# Fitting a minibinder to a putative bacterial restriction endonuclease domain

A tyrosine sits on a loop of this target, a bacterial putative restriction endonuclease domain-containing protein, with a glutamate close by. Together with a short helix and several strands, they formed the site for an 86-residue minibinder, which lay against it with two helices and the loop joining them.

The target sequence: MAKNLPHFFQIRMTGPSINHSYLCKRIIVEIEKTGKWEAWTELTLNIEGGLVPDIAVYRSGALKPDFAEDKIRCDILPVIAVEIVSPSQSVHELMIKAGKFLKAGIPAVWTVEPYGGVIYISTPEERHVVVAEAVQSQGVELDFAAIFGKTA

The starting binder: MDREEIPRLLVAVEEDFQVFMDFLSDKKSKGSSNKSDGEIFEAAYRAALKRFLIMYVDEDEAEEAPSDEKLDVYESEMRELLEDRS

Co-folded model of the target and the binder:
Amino acid sequence: MAKNLPHFFQIRMTGPSINHSYLCKRIIVEIEKTGKWEAWTELTLNIEGGLVPDIAVYRSGALKPDFAEDKIRCDILPVIAVEIVSPSQSVHELMIKAGKFLKAGIPAVWTVEPYGGVIYISTPEERHVVVAEAVQSQGVELDFAAIFGKTA
Amino acid sequence: MDREEIPRLLVAVEEDFQVFMDFLSDKKSKGSSNKSDGEIFEAAYRAALKRFLIMYVDEDEAEEAPSDEKLDVYESEMRELLEDRS
């Protein structure tokens, strides 16, 4: 195998746009405000050979770093996987990935389409879509209206 | 119908359009949004057009985002093509 782990991570990150990077930053800040939840980025989950959501949301303290010994893939599932659509991706492609997260046991996936402020919410029981509104899954709350600034 | 006969942009828009329709259909049973189904559809549809038009215009490092006027022209052309397929 000629590929190594650093190249694989670089391929998976593919140079996100300003909008994509901004949304990752803002979502992390907003989710962590209460101290109840932690938003992890670029975390490889042990699903189908290593899937990486843009953001993986955990209860605070569910994951602990260990700088003496690392784990390449995380076996603990997040309560929410968040995917942000970049210009080079389609919502359809990310819905296939969301299905893999749900099948693996992640209870909710938020798929964020930034060019319309559209948030697709997927669970094993139901799917729905909102535009720039507050959302809640698994006790995690996030006000996308504040993030997109639509009230201005 | 063979999607390979359709420009890459139109195929991607049609696929995302089907996702929007599936979610909107499910949403009717939830009733949790403060926006109407029509408002959500409009936002999602224009978002897909904007995103794919960015790719179609070949946004390199020196280019600016398409103007609102250019987006409206592309949206009109895309709507005509989608209607012809119905």

Every structure and binding effect described here came from computation, and none from measurement. A script chose the mutations, always in the binder, and each variant was built on and compared with the best design so far, called the template.

## The first helix

When F20A was modeled, the complex with the target was greatly stabilized. The binder's Phe20 had only grazed the target's Tyr120, and alanine did the same, so the contacts do not explain the gain. Perhaps the bulky ring had hindered the helix from settling. This variant became the template.

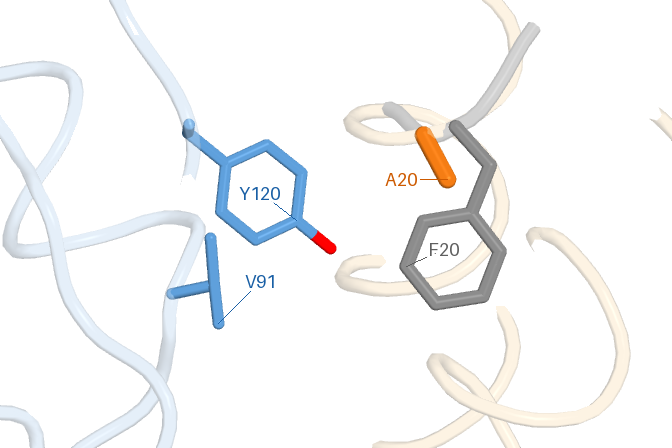
F20A near the target's Val91 and Tyr120, with the old side chain in gray, the new one in orange and target residues in blue. The close-ups each come from a single predicted structure, whose polar contacts are dashed; a bond that most other predictions lack is treated as absent in the text.

With D22V, F23Y and K35D included, the binder was predicted to fall far short of the template, and no reliable pose emerged. Its Phe23 had nestled among the target's Met95, Tyr120, Ile121 and Arg127 through Val129, while Lys35 lay against the target's Val131 and Asp22 brushed Arg127. A hydroxyl or a carboxylate may have suited those greasy surfaces poorly, but the three mutations could not be separated.

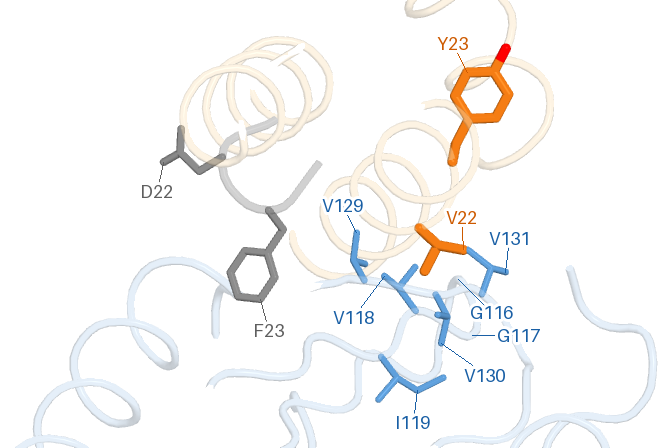
F23Y and D22V laid onto the template's pose, with target residues including Val118, Val129 and Val131.

## The second helix and the connecting loop

Put simply, A47F made the binder stick far less tightly in the prediction, leaving it without a convincing pose. Its Ala47 had rested directly on the target's Glu113 and Tyr115. As this was the only mutation, the likely reading is that a phenyl ring did not fit where a methyl group had.

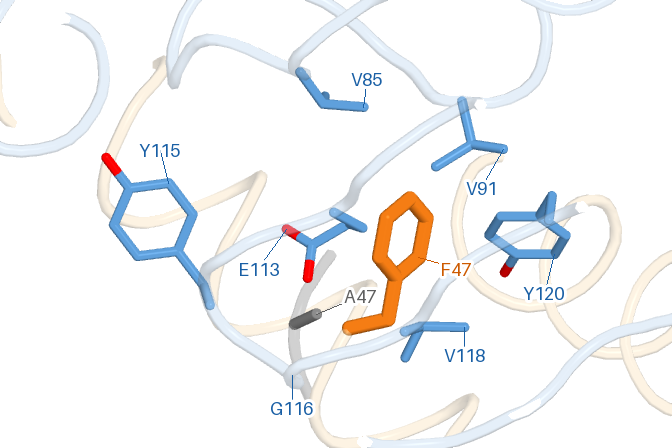
A47F laid onto the template's pose, near the target's Glu113, Tyr115 and Gly116.

For S32K, A47G and D60K together, the computed effect was favorable for binding. The binder's Ser32 had only skimmed the target's Glu133, whereas Lys32 formed a salt bridge with Glu126 and leaned on His128. Gly47 touched the target's Glu113, Tyr115 and Gly116 more lightly than alanine had packed there, and position 60 made no lasting contact either way. The pose shifted, bringing the binder's Lys28 onto the target's Glu126 and costing contacts with His92. The new charge pair or the extra room may have helped, and all three mutations entered the template.

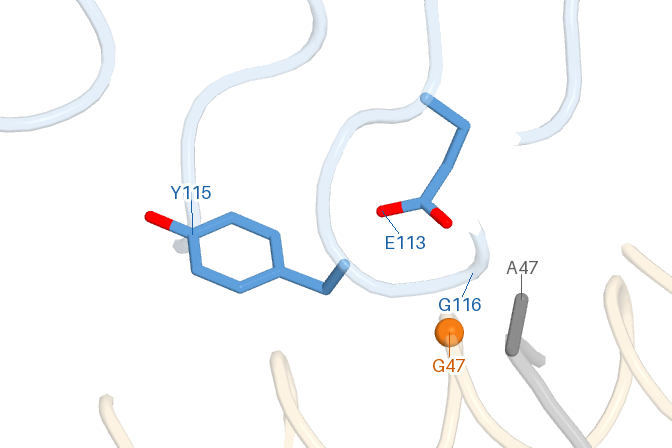
A47G beside the target's Glu113, Tyr115 and Gly116.

The K32R, G47H, R51K form was predicted to grip the target far less tightly, with no dependable pose. The binder's Arg51 had been a hub, packing against the target's Val85, Pro87 and Tyr115, hydrogen bonding to the Gln89 backbone and forming a salt bridge with Glu113. Lysine keeps the charge but lacks arginine's broad fan of hydrogen-bond donors. Histidine also put a ring back at position 47, and the lysine that had paired with the target's Glu126 was replaced, so there were several suspects.

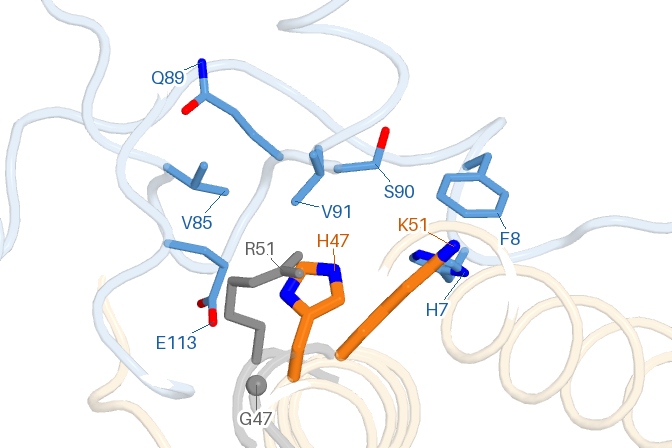
R51K and G47H laid onto the template's pose, near the target's Val85, Gln89 and Glu113.

When D26Y was modeled, the complex was strongly destabilized. The binder's Asp26 had hydrogen bonded to the backbone of the target's Arg127; tyrosine bonded to the Glu125 backbone instead and lay across Glu126 and Arg127. The pose moved, and the binder's Asp22, Lys28 and Ser29 all lost contacts along that stretch. The ring apparently made its own contacts at its neighbors' expense.

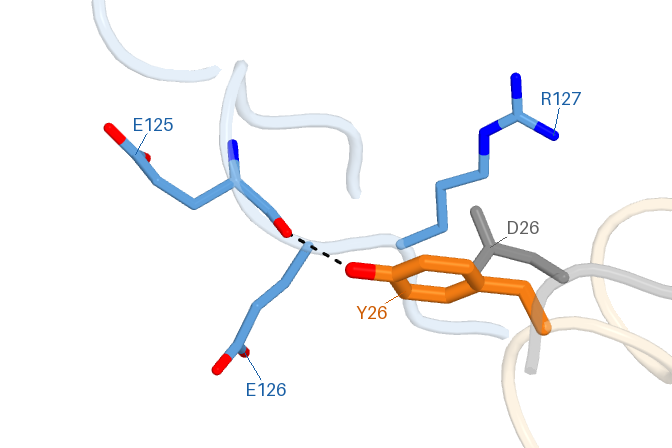
D26Y with the target's Glu125, Glu126 and Arg127.

## Around the target's Glu113 and Tyr115

Carrying A20E, R51A and F52P, the binder was expected to underperform the template badly, and it found no trustworthy pose. Alanine removed the side chain that had reached the target's Glu113 and Gln89. The binder's Phe52 had no regular target contact, but proline there could have bent the helix, while Glu20 brought a charge near the target's Tyr120.

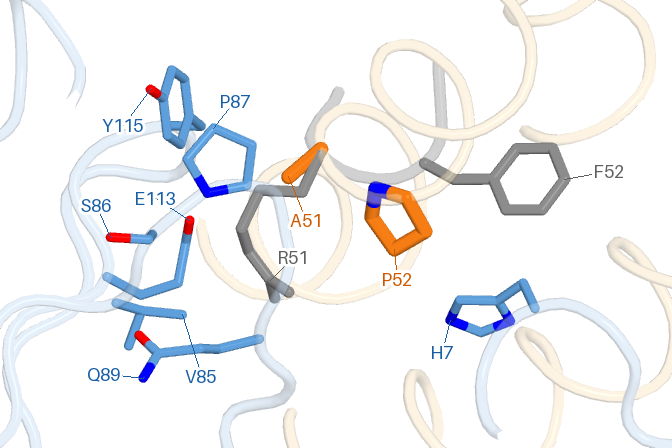
R51A and F52P laid onto the template's pose, near the target's Pro87, Glu113 and Tyr115.

In short, R51Q alone made the modeled binder stick less tightly. Glutamine still packed on the target's Pro87 and Tyr115, kept the hydrogen bond to the Gln89 backbone and added one to that of Ser86. However, the Glu113 salt bridge and Val85 packing disappeared, and the binder's Lys50 and Ile54 each lost a contact. Gains along the first helix did not compensate, suggesting that arginine's reach and charge mattered beyond its backbone bond.

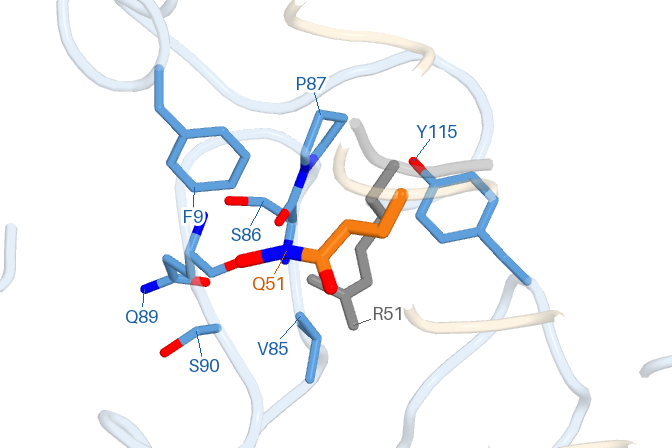
R51Q among the target's Val85, Ser86, Pro87, Gln89 and Tyr115.

The predicted effect of R8Y, V11S and G47E was highly unfavorable, with no credible pose. Neither Arg8 nor Val11 of the binder had touched the target consistently in the template. Glu47 was the easier suspect, since it placed both bulk and negative charge near the target's Glu113.

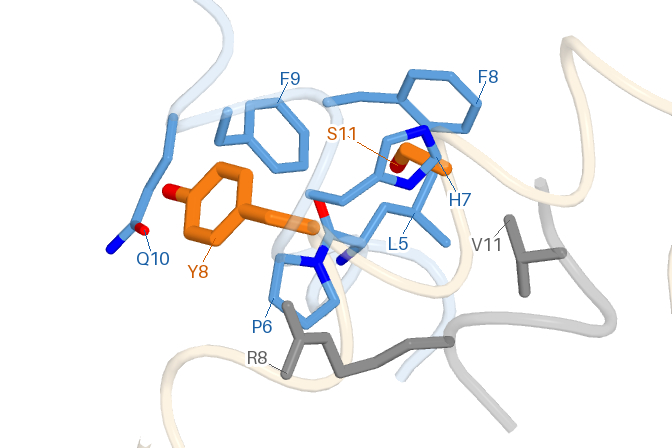
R8Y and V11S laid onto the template's pose, near the target's Leu5, Phe8 and Phe9.

The N34K, A43K, G47Y form gripped far less tightly in the model and had no well-supported pose. The binder's Asn34 had met the target's Glu133 through packing and a backbone hydrogen bond, and Ala43 had sat on Val131. Lys43 put a long, charged chain at that small hydrophobic contact. Tyr47 fitted the pattern of large residues faring poorly there, though it was not tested alone.

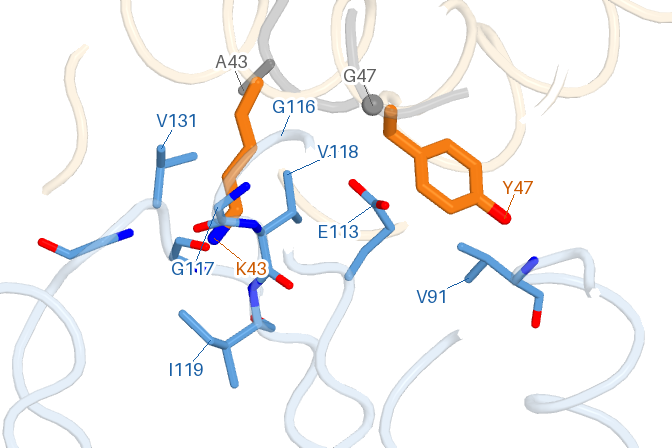
G47Y and A43K laid onto the template's pose, near the target's Glu113, Gly116 and Val131.

## The nonpolar faces of the helices

When V19T, F23Y and D26N were modeled, the complex was destabilized. Binder Thr19 kept valine's contacts with the target's Val91 and Met95 but lost His92 and Tyr120. Tyr23 preserved the ring's packing and added a hydrogen bond to the target's Ser122, so a hydroxyl could evidently be accommodated. Asn26 no longer held the target's Arg127, and the binder's Asp22 let go of it too. Those losses plausibly outweighed the new bond.

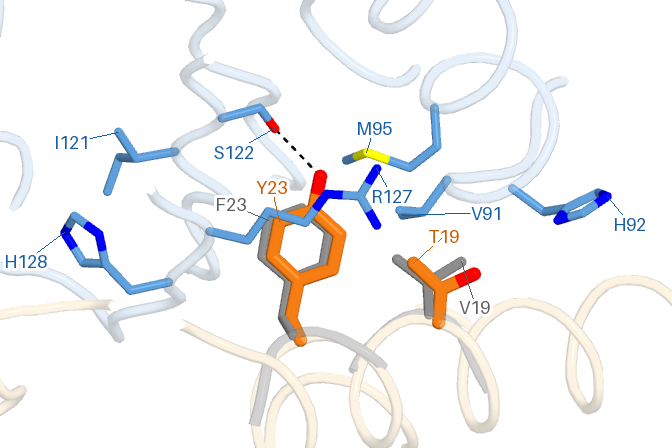
F23Y and V19T with target residues including Val91, Met95 and Ser122.

With K50R, R51D and M55L in place, the binder was predicted to trail the template by a wide margin, lacking any reliable pose. Its Lys50 had packed on the target's Tyr115 and bonded to its backbone, and Met55 had covered Pro87 and Ser88. Those two swaps were conservative, whereas Asp51 reversed the charge facing the target's Glu113, making it the likeliest cause.

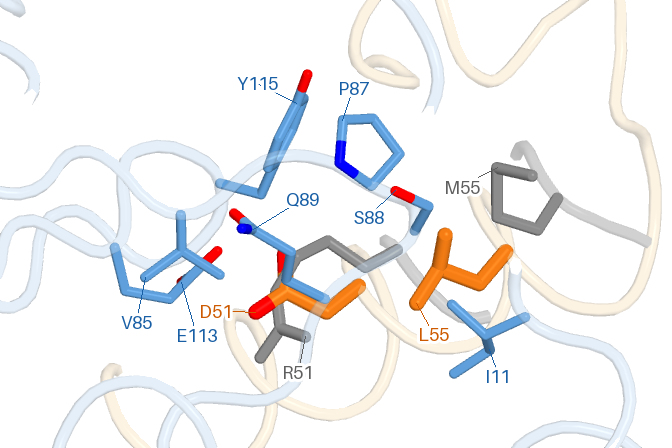
R51D and M55L laid onto the template's pose, near the target's Pro87, Ser88 and Glu113.

Simply put, V19L, L24F and R51N left the binder sticking much less tightly in the computation. Its Leu19 lost the target's Tyr120, while Phe24 lay on Val129 just as leucine had. Asn51 retained the target's Gln89 backbone and Tyr115 but not Val85, Pro87 or Glu113, as might be expected of a short, neutral side chain. Despite a few new contacts elsewhere, hydrogen bonds to the target's Arg127 and Tyr115 also vanished.

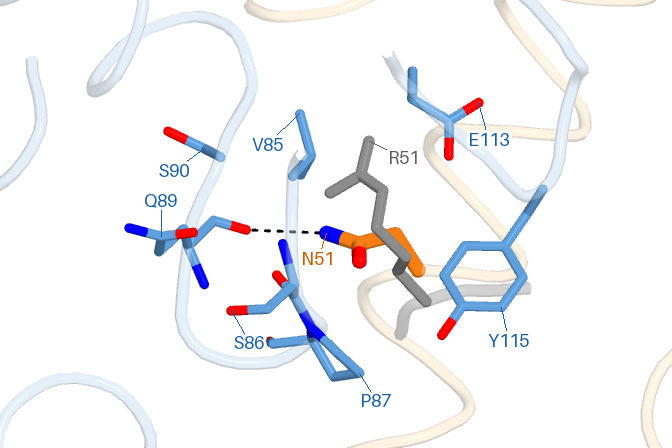
R51N with target residues including Gln89, Glu113 and Tyr115.

## Along the target's Glu126 to Glu133

For S33F, the modeled effect on binding was unfavorable. The binder's Ser33 had touched the target's Val130 and hydrogen bonded to Glu133; phenylalanine could make no such side-chain bond and merely grazed Val129. The binder's Lys28 and Lys32 also lost their contacts, including the salt bridge to the target's Glu126, so the serine may have helped position the whole loop.

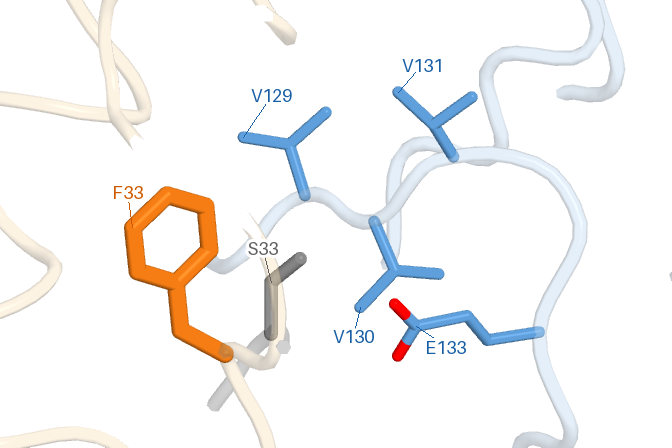
S33F beside the target's Val129, Val130, Val131 and Glu133.

The F23D, D26Q, K28N form was computed to hold the target far less tightly, and no convincing pose was found. Aspartate replaced the binder's broadly packed ring with a small charge beside the target's Met95, Tyr120 and Val129, probably a costly exchange. The other mutations altered the residues that had met the target's Arg127 and Glu126, and may have contributed.

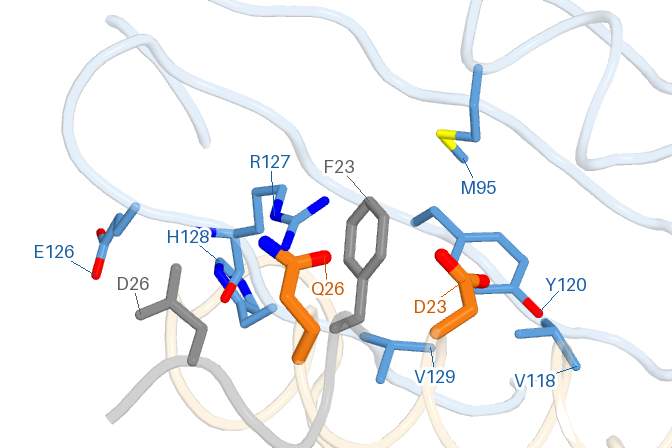
F23D and D26Q laid onto the template's pose, near the target's Met95, Tyr120 and Arg127.

When L24E, R51K and I54M were modeled, the complex was severely destabilized, again without a dependable pose. The binder's Leu24 had packed on the target's Val129, an unpromising partner for glutamate, and Ile54 on Pro87 and Tyr115. Lysine at position 51 had now appeared twice in poor variants, but never by itself.

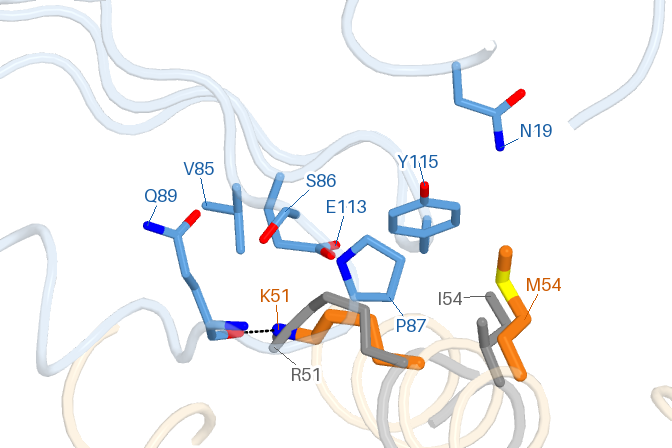
R51K and I54M near the target's Val85, Pro87, Glu113 and Tyr115.

## The edges of the interface

As long as A12L, E15S and K28G were included, the binder was predicted to outbind the template. Its Leu12 reached the target's Ser90, where alanine had made no steady contact, and Ser15 brushed Ser90 and His92 as lightly as glutamate had. Gly28 gave up lysine's packing on the target's Glu126, which the binder's Asp26 now took up. Added packing or a more pliable loop could account for the gain, and the trio was carried forward together.

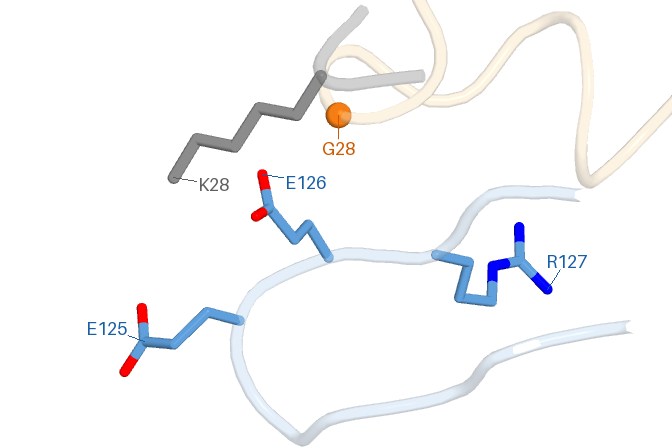
K28G beside the target's Glu125, Glu126 and Arg127.

All told, S29A, V57A and D58S left the binder sticking about as before in the prediction. Its Ala29 only grazed the target's His128, where serine had packed, and position 57 stayed out of steady contact. Ser58 lost aspartate's salt bridge with the target's Arg12, suggesting that this pair contributed little. The template was kept.

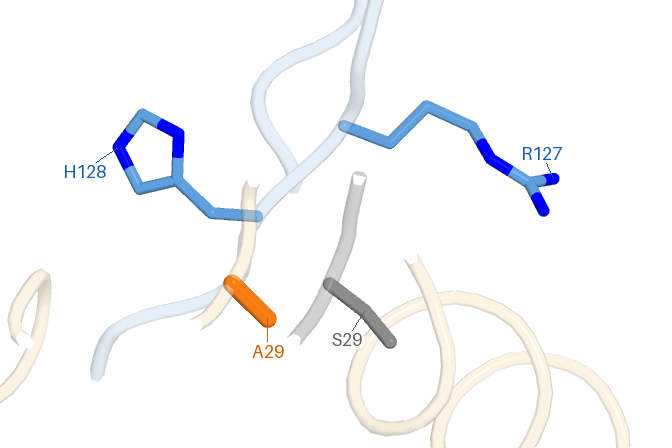
S29A with the target's Arg127 and His128.

## What this target wants

The best design carried A12L, E15S, F20A, K28G, S32K, A47G and D60K. It had a confidently modeled interface and was predicted to bind far better than the starting design.

Its sequence: MDREEIPRLLVLVESDFQVAMDFLSDKGSKGKSNKSDGEIFEAAYRGALKRFLIMYVDEKEAEEAPSDEKLDVYESEMRELLEDRS

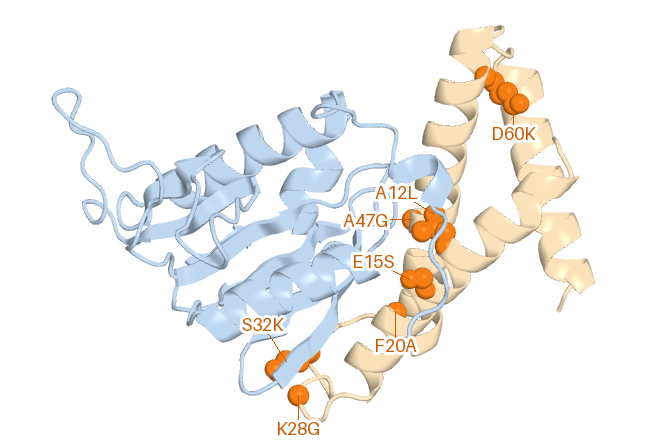
The final complex, with the target in pale blue, the binder in pale orange and side chains that differ from the start as orange spheres.

On the second helix, the predictions favored arginine at binder position 51, long enough to engage the target's Glu113 and Gln89 backbone together, with Lys50, Ile54 and Met55 covering the target's Tyr115 and Pro87. Position 47 did best as glycine or alanine.

On the first helix, the favored designs kept Val19 and an aromatic ring at 23 against the target's Met95 and Tyr120, with alanine rather than phenylalanine at 20. In the loop, small polar Asp26 and Ser33 held the target's Arg127 and Glu133. Leu12, Gly28 and Lys32 belonged to improved variants, though none was tested alone.

The predictions argued against bulk at binder positions 20 and 47, aromatic rings at 26 and 33, and replacing Arg51. More tentatively, they disfavored charges at 23, 24 and 43, where the binder met the target's nonpolar side chains.